# Reshaping a minibinder's interface with FliW

The surface that this binder covers on the flagellar assembly factor FliW from Anaerotruncus is a patch of aromatic and aliphatic side chains, carried on strands and bordered by short helices and partly charged loops. The binder, a helical protein of 75 residues, lays its first helix across the patch. All structures here are computed, and each change in binding reflects how a structure prediction model rates the variant's interface, with nothing measured.

Target sequence: MLKILTRDFGEVEISEDDVITFTEPIFGFKDYSRFAVLTEESIGPDFAWLQSVEDASVCFILVNPSTVVGQYNPVLPKRVAELIETDEPMFWLVAVLRDTLEKSTVNLKSPIVINPVSKSAAQVILEDDLPIRYPLMGSKGGL

Starting binder: QYPLPFKFGDDENGREAKLQYIFLLQVFGIDFRDPYVQKEFKEFIEKFKKASPEEKKKLVKEIEKFFKEYAKENQ

Modelled complex:
């Protein structure tokens, strides 16, 4: 078991086998490669905290694409599929929280992709014509 | 891993209430272990479950204003 300090939940224990390793870093955060995906029971599995195990202050909010858009079927670039050793990863959107929830968005163009078996991950810039700023709040929409 | 005393719905209004929780936690730094906070947010959830789109917009503005002021007073 690994004890980590988290931004929002204090000290948390995780299995060392659950540590996510980024082979392609999150943009702007190239010095942080090891993260944990934290969930909360009453919130459910569609929202998660991507918490750095290296720095408690580094934490991203992840959103399941199915809760934001009706269909999210981007083409994973071949290079990324090889790096994370799968062409069927879990896709997570990164939330960008603004000064109101109404102004807050998710990045559909640059999701985080995770191999759930190897625990390898990357932030990928998709080739698809997808918005970088898509509303987080409101009705689930089509693309 | 403290379980929260909230029952979010499984519909669109429930999804939006979960997002409101995450927003208040992240942006305003609200401590949801505080019984006062739990009471106020539980009331919000119950109203939000039944709200029309116009009522939801009003409820969101009211809860954000309330907790923004609460956060300032408790920092």
């Amino acid at each position: 078991m690994l004890k980590i300090l988290t931004r929002d939940f204090g000290e948390v224990e995780i299995s060392e086998d659950d540590v996510i390793t980024f082979t392609e870093p999150i943009f702007g955060f190239k010095d942080y490669s090891r993260f944990a995906v934290l969930t909360e029971e009453s919130i459910g599995p569609d929202f998660a905290w991507l918490q750095s195990v290296e720095d408690a202050s580094v934490c991203f909010i992840l959103v399941n694409p199915s809760t934001v858009v009706g269909q999210y079927n981007p083409v994973l670039p071949k290079r990324v599929a090889e790096l994370i050793e799968t062409d069927e990863p879990m896709f997570w959107l990164v939330a960008v929280l603004r000064d109101t929830l109404e102004k807050s968005t998710v990045n559909l163009k640059s999701p985080i992709v995770i191999n759930p078996v190897s625990k390898s991950a990357a932030q990928v810039i998709l080739e698809d014509d997808l918005p970088i700023r898509y509303p987080l709040m409101g009705s689930k929409g089509g693309l | 891993q403290y379980p929260l005393p909230f029952k979010f719905g499984d519909d669109e209004n429930g999804r939006e209430a979960k997002l409101q929780y995450i927003f208040l936690l992240q942006v305003f730094g609200i401590d949801f272990r505080d019984p006062y906070v739990q009471k106020e947010f539980k009331e919000f959830i119950e109203k939000f479950k039944k709200a029309s789109p116009e009522e939801k917009k009003k409820l969101v503005k009211e809860i954000e204003k309330f907790f923004k002021e609460y956060a300032k007073e408790n920092q």

At the centre, binder L19, I22 and L25 together cover target F47, W49 and I61. Binder F8, K18 and Y21 gather around target I43, while binder F23 and E64 meet target T100 and L101. Each variant is made from the running best, initially this starting design, and all mutations are in the binder.

## The opening loop and the rim of the site

F8→V/L25→P scores far below the starting design and is discarded. Binder F8 normally rests on target I43, and binder L25 on target D8 and W49, but the variant cannot be placed reliably on FliW. Proline probably disrupts helix 1, and valine offers less surface than phenylalanine, so either could be responsible.

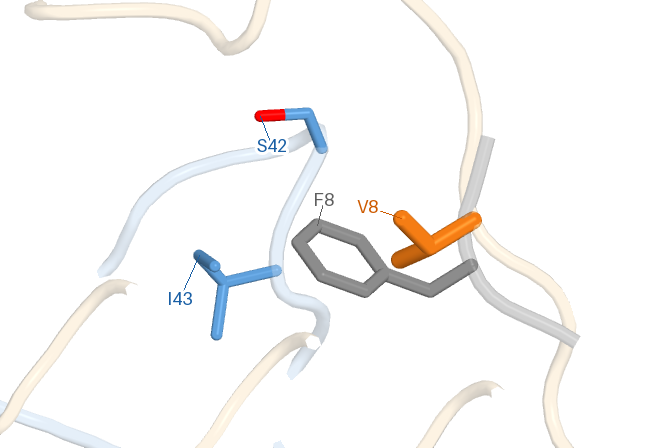
Binder F8→V beside target S42 and I43, with the old side chain gray, the new one orange and target residues blue. The close-ups each come from a single predicted structure, whose polar contacts are dashed; the description keeps to bonds found in a majority of the models.

Q20→F/E64→R brings a large predicted loss. Binder position 20 touches target L101 with either side chain. Binder E64 lies against target T100 and hydrogen-bonds to the backbone of L101, whereas arginine bonds to the backbone of target D99 instead. Arginine cannot replace glutamate as a hydrogen-bond acceptor, which may matter, although the phenylalanine could share the blame.

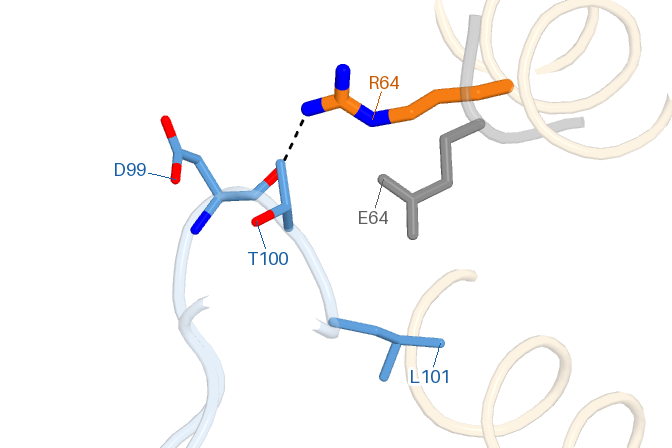
Binder E64→R with target D99, T100 and L101.

With P3→K/E12→D, the modelled interface improves, and the variant becomes the running best. Binder P3 has no stable partner, but the lysine forms a salt bridge with target E41. The shorter aspartate gives up the glutamate's faint contact with target G138, S139 and K140, and binder F8 gains contact with target S42. The new charge pair is a plausible cause, though neither mutation is tested alone.

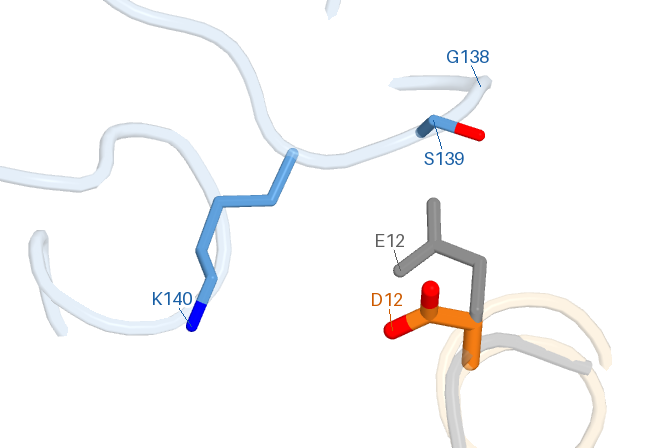
Binder E12→D with target G138, S139 and K140.

## Helix 1 and the target's strands

I22→V scores below the running best and is dropped. Isoleucine spans target F47, W49 and I61, while valine, smaller by a methylene group, no longer reaches F47. Because this mutation stands alone, it suggests that filling the hydrophobic centre matters down to a single carbon.

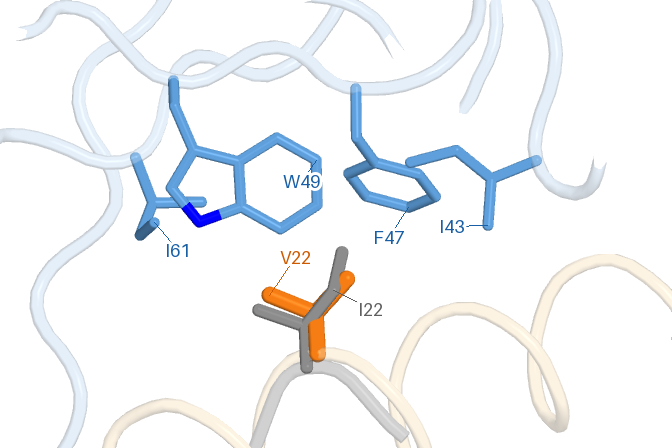
Binder I22→V among target I43, F47, W49 and I61.

L4→E/I22→W is predicted to diminish binding sharply. The model finds no dependable arrangement for the complex, so explanations rest on the old contacts. Tryptophan may be too bulky for the space between target F47, W49 and I61. Binder L4 also lies against target E40, where a glutamate could introduce repulsion.

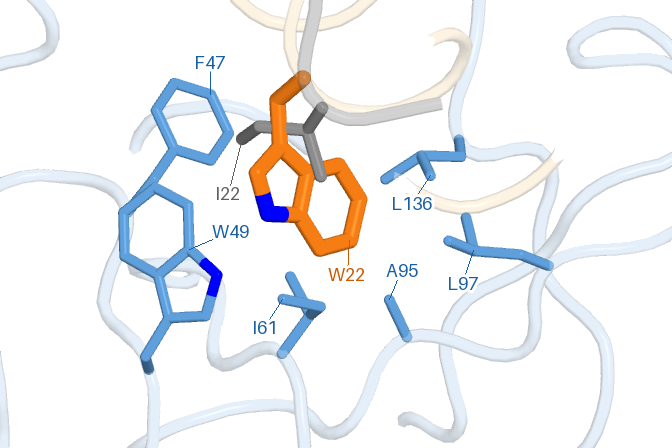
Binder I22→W, laid onto the earlier design's pose, with target F47, W49, I61, A95, L97 and L136.

A17→L scores about level with the running best and is not kept. Although position 17 belongs to helix 1, neither side chain makes lasting contact with FliW. Added hydrophobic surface presumably helps little when it has nothing on the target to cover.

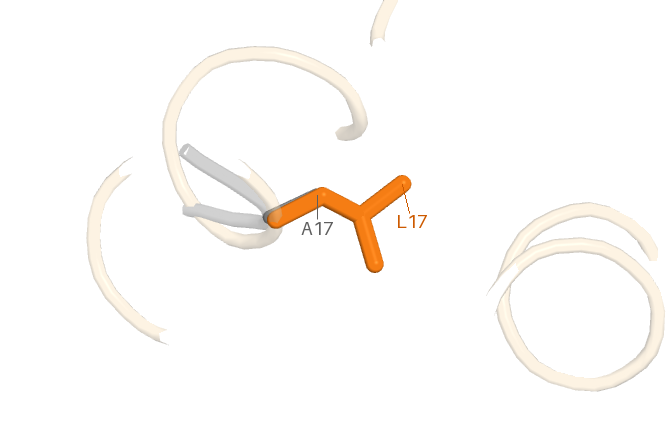
Binder A17→L, with no target residue near enough to draw.

Q26→R yields a predicted gain and is carried forward. The glutamine hydrogen-bonds to target R7 and D8 and leans on target I61 and L97. Arginine retains the hydrophobic contacts, forms a salt bridge with target D8 and donates a hydrogen bond to the backbone of target C59. Its long aliphatic stem and charged tip seem to suit this boundary between nonpolar and acidic surface, enough to outweigh the nearby positive charge of target R7.

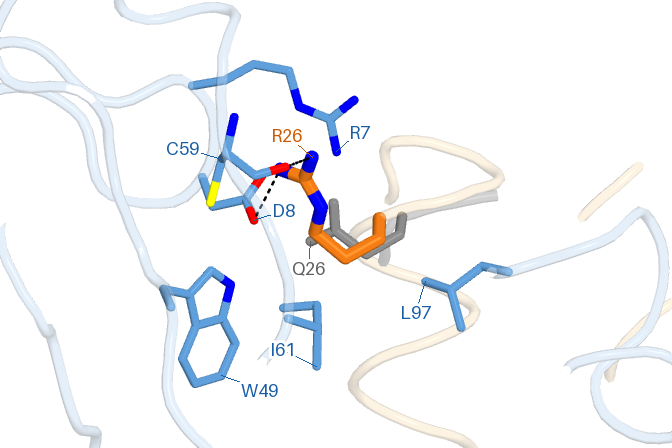
Binder Q26→R with target R7, D8, W49, C59, I61 and L97.

## The supporting helices and the flanks

K47→L leaves predicted binding essentially unchanged, so the lysine stays. This position is on the binder's second helix, and neither residue engages the target, which fits the indifference to losing a charge.

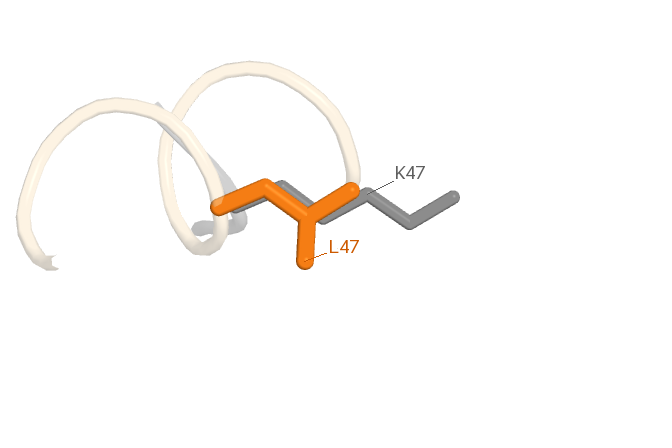
Binder K47→L, with no target residue within drawing range.

Under K18→Y/E64→Y, the modelled interface deteriorates severely. Binder K18 lies along target I43 and F47 and hydrogen-bonds to the I43 backbone, while binder E64 bonds to the backbone of target L101. The variant has no trustworthy docked structure. Rigid rings may be unable to reproduce the bonds made by these flexible side chains, but the two effects cannot be separated.

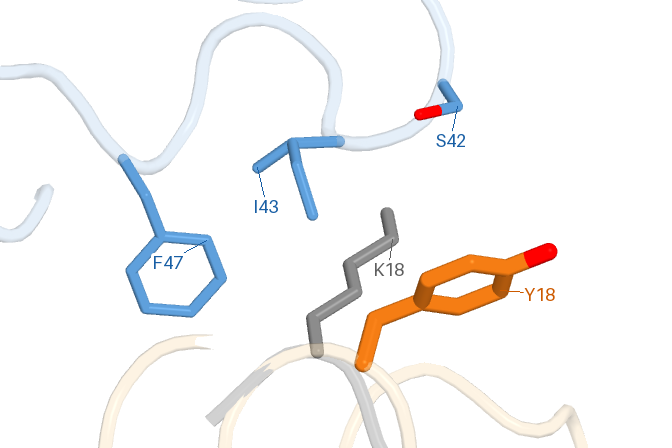
Binder K18→Y, superimposed on the earlier design's pose, with target S42, I43 and F47.

F23→I makes no clear difference to the prediction and is set aside. The phenylalanine on helix 1 covers target D99, T100 and L101, whereas isoleucine keeps only L101. Meanwhile binder V27 picks up target R98 and binder F28 picks up target D99, so neighbours may compensate for the smaller side chain.

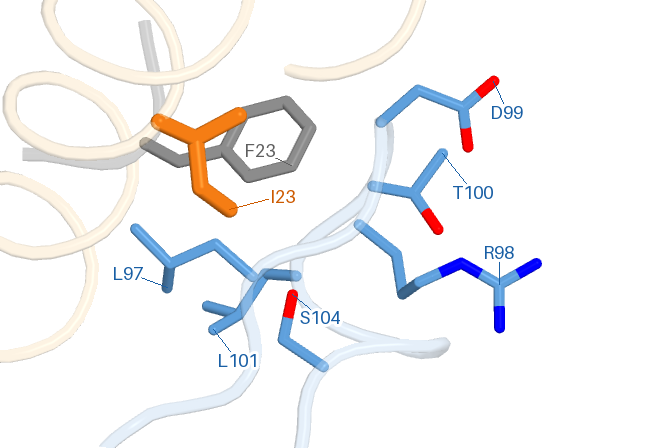
Binder F23→I beside target L97, R98, D99, T100, L101 and S104.

## Around the target's C-terminal tail and L101

E16→I/V60→I is predicted to boost binding, and both mutations enter the running best. Binder E16 touches target M137, and the isoleucine extends that contact to target G142. On helix 3, V60 has no regular partner, but I60 meets target L143, as binder F48, K56 and K57 now do too. The added nonpolar surface appears to give FliW's tail a resting place, though the credit belongs to the pair.

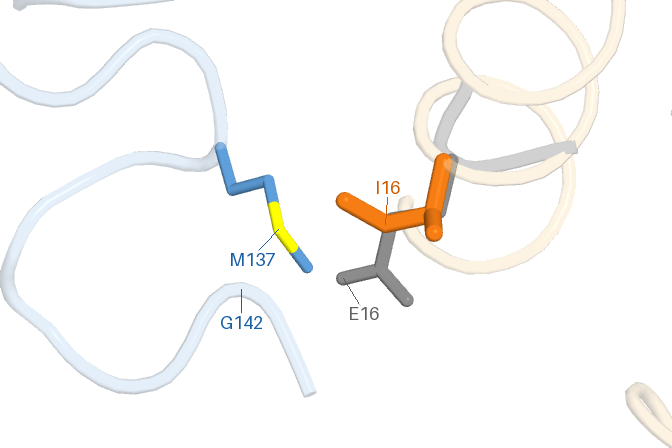
Binder E16→I with target M137 and G142.

Q20→E/K47→L scores on a par with the running best, and neither mutation is retained. Glutamate touches target L101 as glutamine does, and binder position 47 remains out of contact. Binder F48 and K56 lose target L143 without evident cost, a hint that these particular tail contacts are dispensable.

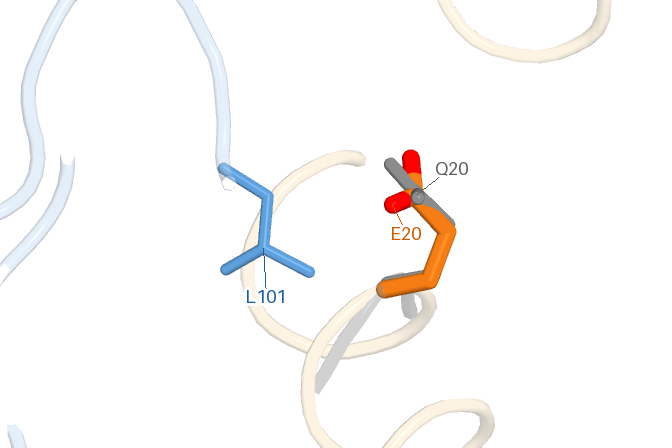
Binder Q20→E next to target L101.

D12→E, which restores the starting residue, leaves the modelled interface about as good as before, and D12 stays. The aspartate grazes target G141 and G142, and the glutamate grazes target M137. This points to P3→K as the likelier source of the earlier predicted gain, although the surrounding design has since changed.

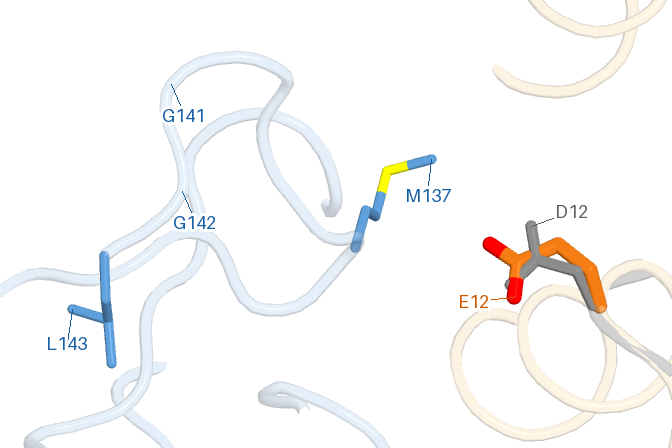
Binder D12→E with target M137, G141, G142 and L143.

Q20→E by itself gives neither a predicted gain nor a loss and is not adopted. Contact with target L101 again survives. Glutamine and glutamate have the same aliphatic stem, which may be all that this contact uses.

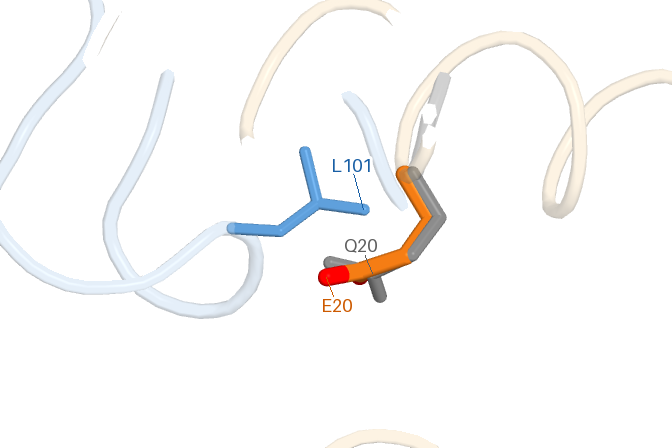
Binder Q20→E as a single mutation, with target L101.

With F23→W, predicted binding holds steady, and phenylalanine remains. Tryptophan keeps target D99, T100 and L101, reaches target L97, and hydrogen-bonds to target S104 and the backbone of R98. Elsewhere, binder Y21 loses its hold on target E40. The richer local contacts do not explain the flat result, and they caution against judging a mutation by its new bonds alone.

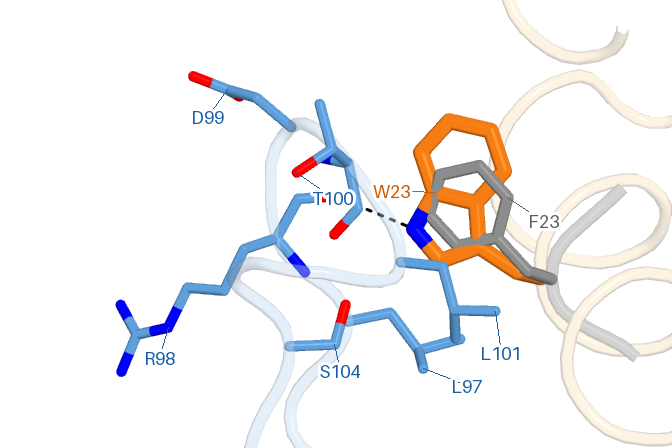
Binder F23→W beside target L97, R98, D99, T100, L101 and S104.

## The central patch and the binder's outer surface

F8→M/I22→V scores far below the running best. Binder F8 ordinarily covers target S42 and I43, and binder I22 covers target F47, W49 and I61, but this variant's placement is uncertain. Valine alone already causes a predicted loss in an earlier design. The larger drop here suggests that removing the aromatic ring compounds it.

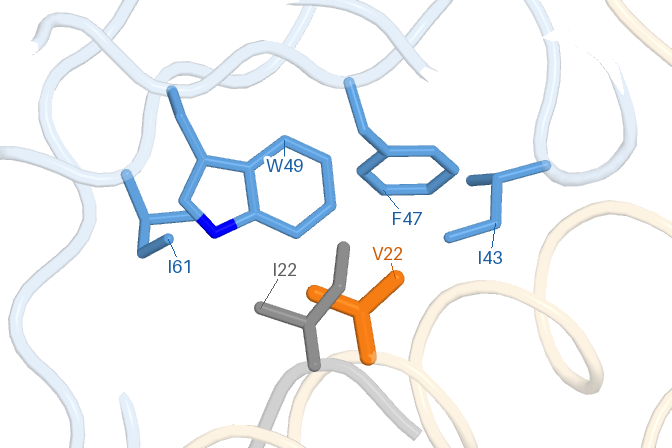
Binder I22→V with target I43, F47, W49 and I61.

D34→N/E43→K is neutral in the prediction and is left out. Binder position 34 lies in a loop and position 43 on helix 2, and neither has a persistent target contact before or after. Making the binder more positive at these sites seems to offer nothing without a partner for the charge.

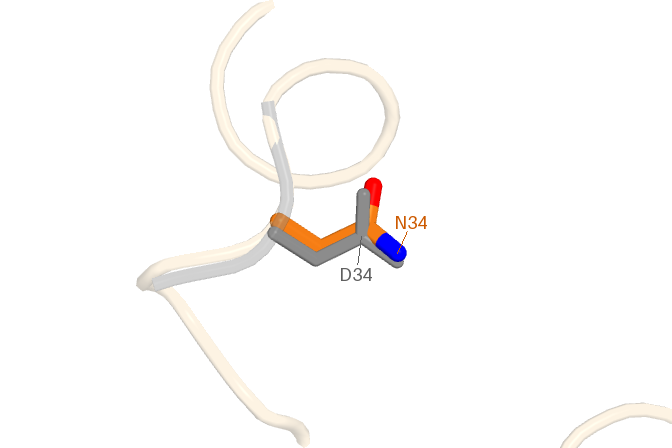
Binder D34→N, with no target residue close enough to show.

F8→Q/L25→Y produces a large predicted loss. The model cannot settle on a bound arrangement. Glutamine puts a polar group where phenylalanine covers target I43, and tyrosine may crowd the space that leucine occupies against target D8 and W49. Every variant that replaces binder F8 fares badly, but each also alters a central residue, so the importance of F8 remains an inference.

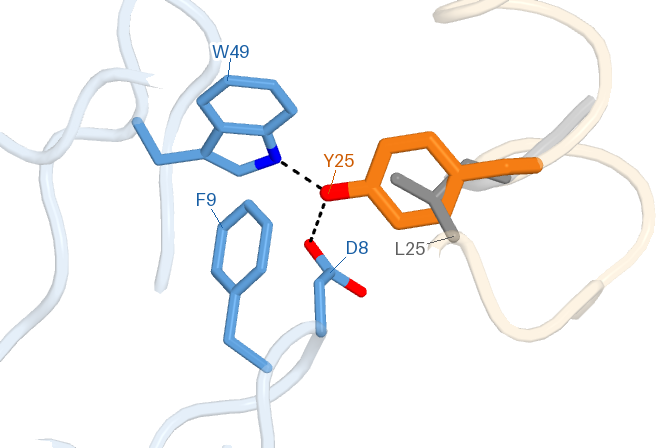
Binder L25→Y, overlaid on the earlier design's pose, with target D8, F9 and W49.

## The whole interface

The overall best design carries P3→K/E12→D/E16→I/Q26→R/V60→I. It scores far above the starting design, and its interface is predicted with confidence.

Final binder: QYKLPFKFGDDDNGRIAKLQYIFLLRVFGIDFRDPYVQKEFKEFIEKFKKASPEEKKKLIKEIEKFFKEYAKENQ

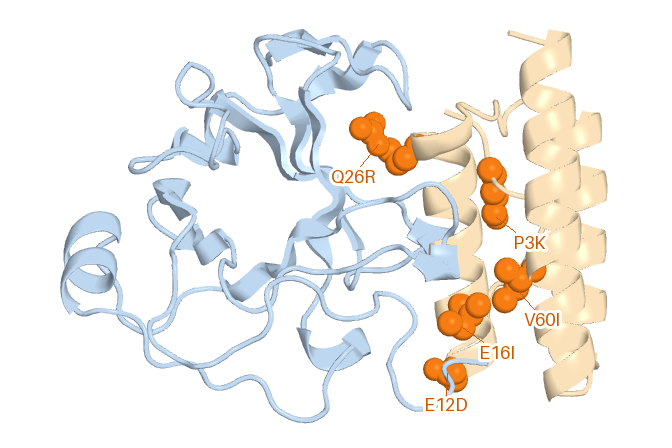
The whole final complex, with the target pale blue, the binder pale orange and side chains that differ from the start as orange spheres.

The predictions favor a helix with closely fitted aliphatic side chains, binder L19, I22 and L25, over target F47, W49 and I61. The most direct evidence supports isoleucine over valine at binder position 22, and arginine at position 26, where it can reach target D8 and the C59 backbone. Isoleucines at binder positions 16 and 60 are favored as a pair against the target's tail. Lysine at position 3 may help, although its salt bridge is not among the final design's steady contacts.

On the flanks, the paired mutations argue for keeping an aromatic F8 and a flexible K18 beside target I43, and an acidic E64 by the backbone of target L101. Binder position 23 accepts isoleucine, phenylalanine or tryptophan, and position 20 accepts glutamine or glutamate. The changes tried at binder positions 12, 17, 34, 43 and 47 show no benefit of their own. The predictions advise against shrinking I22 and, less certainly, against putting proline or a large ring into the centre of helix 1 or replacing K18 and E64, which bond to FliW's backbone.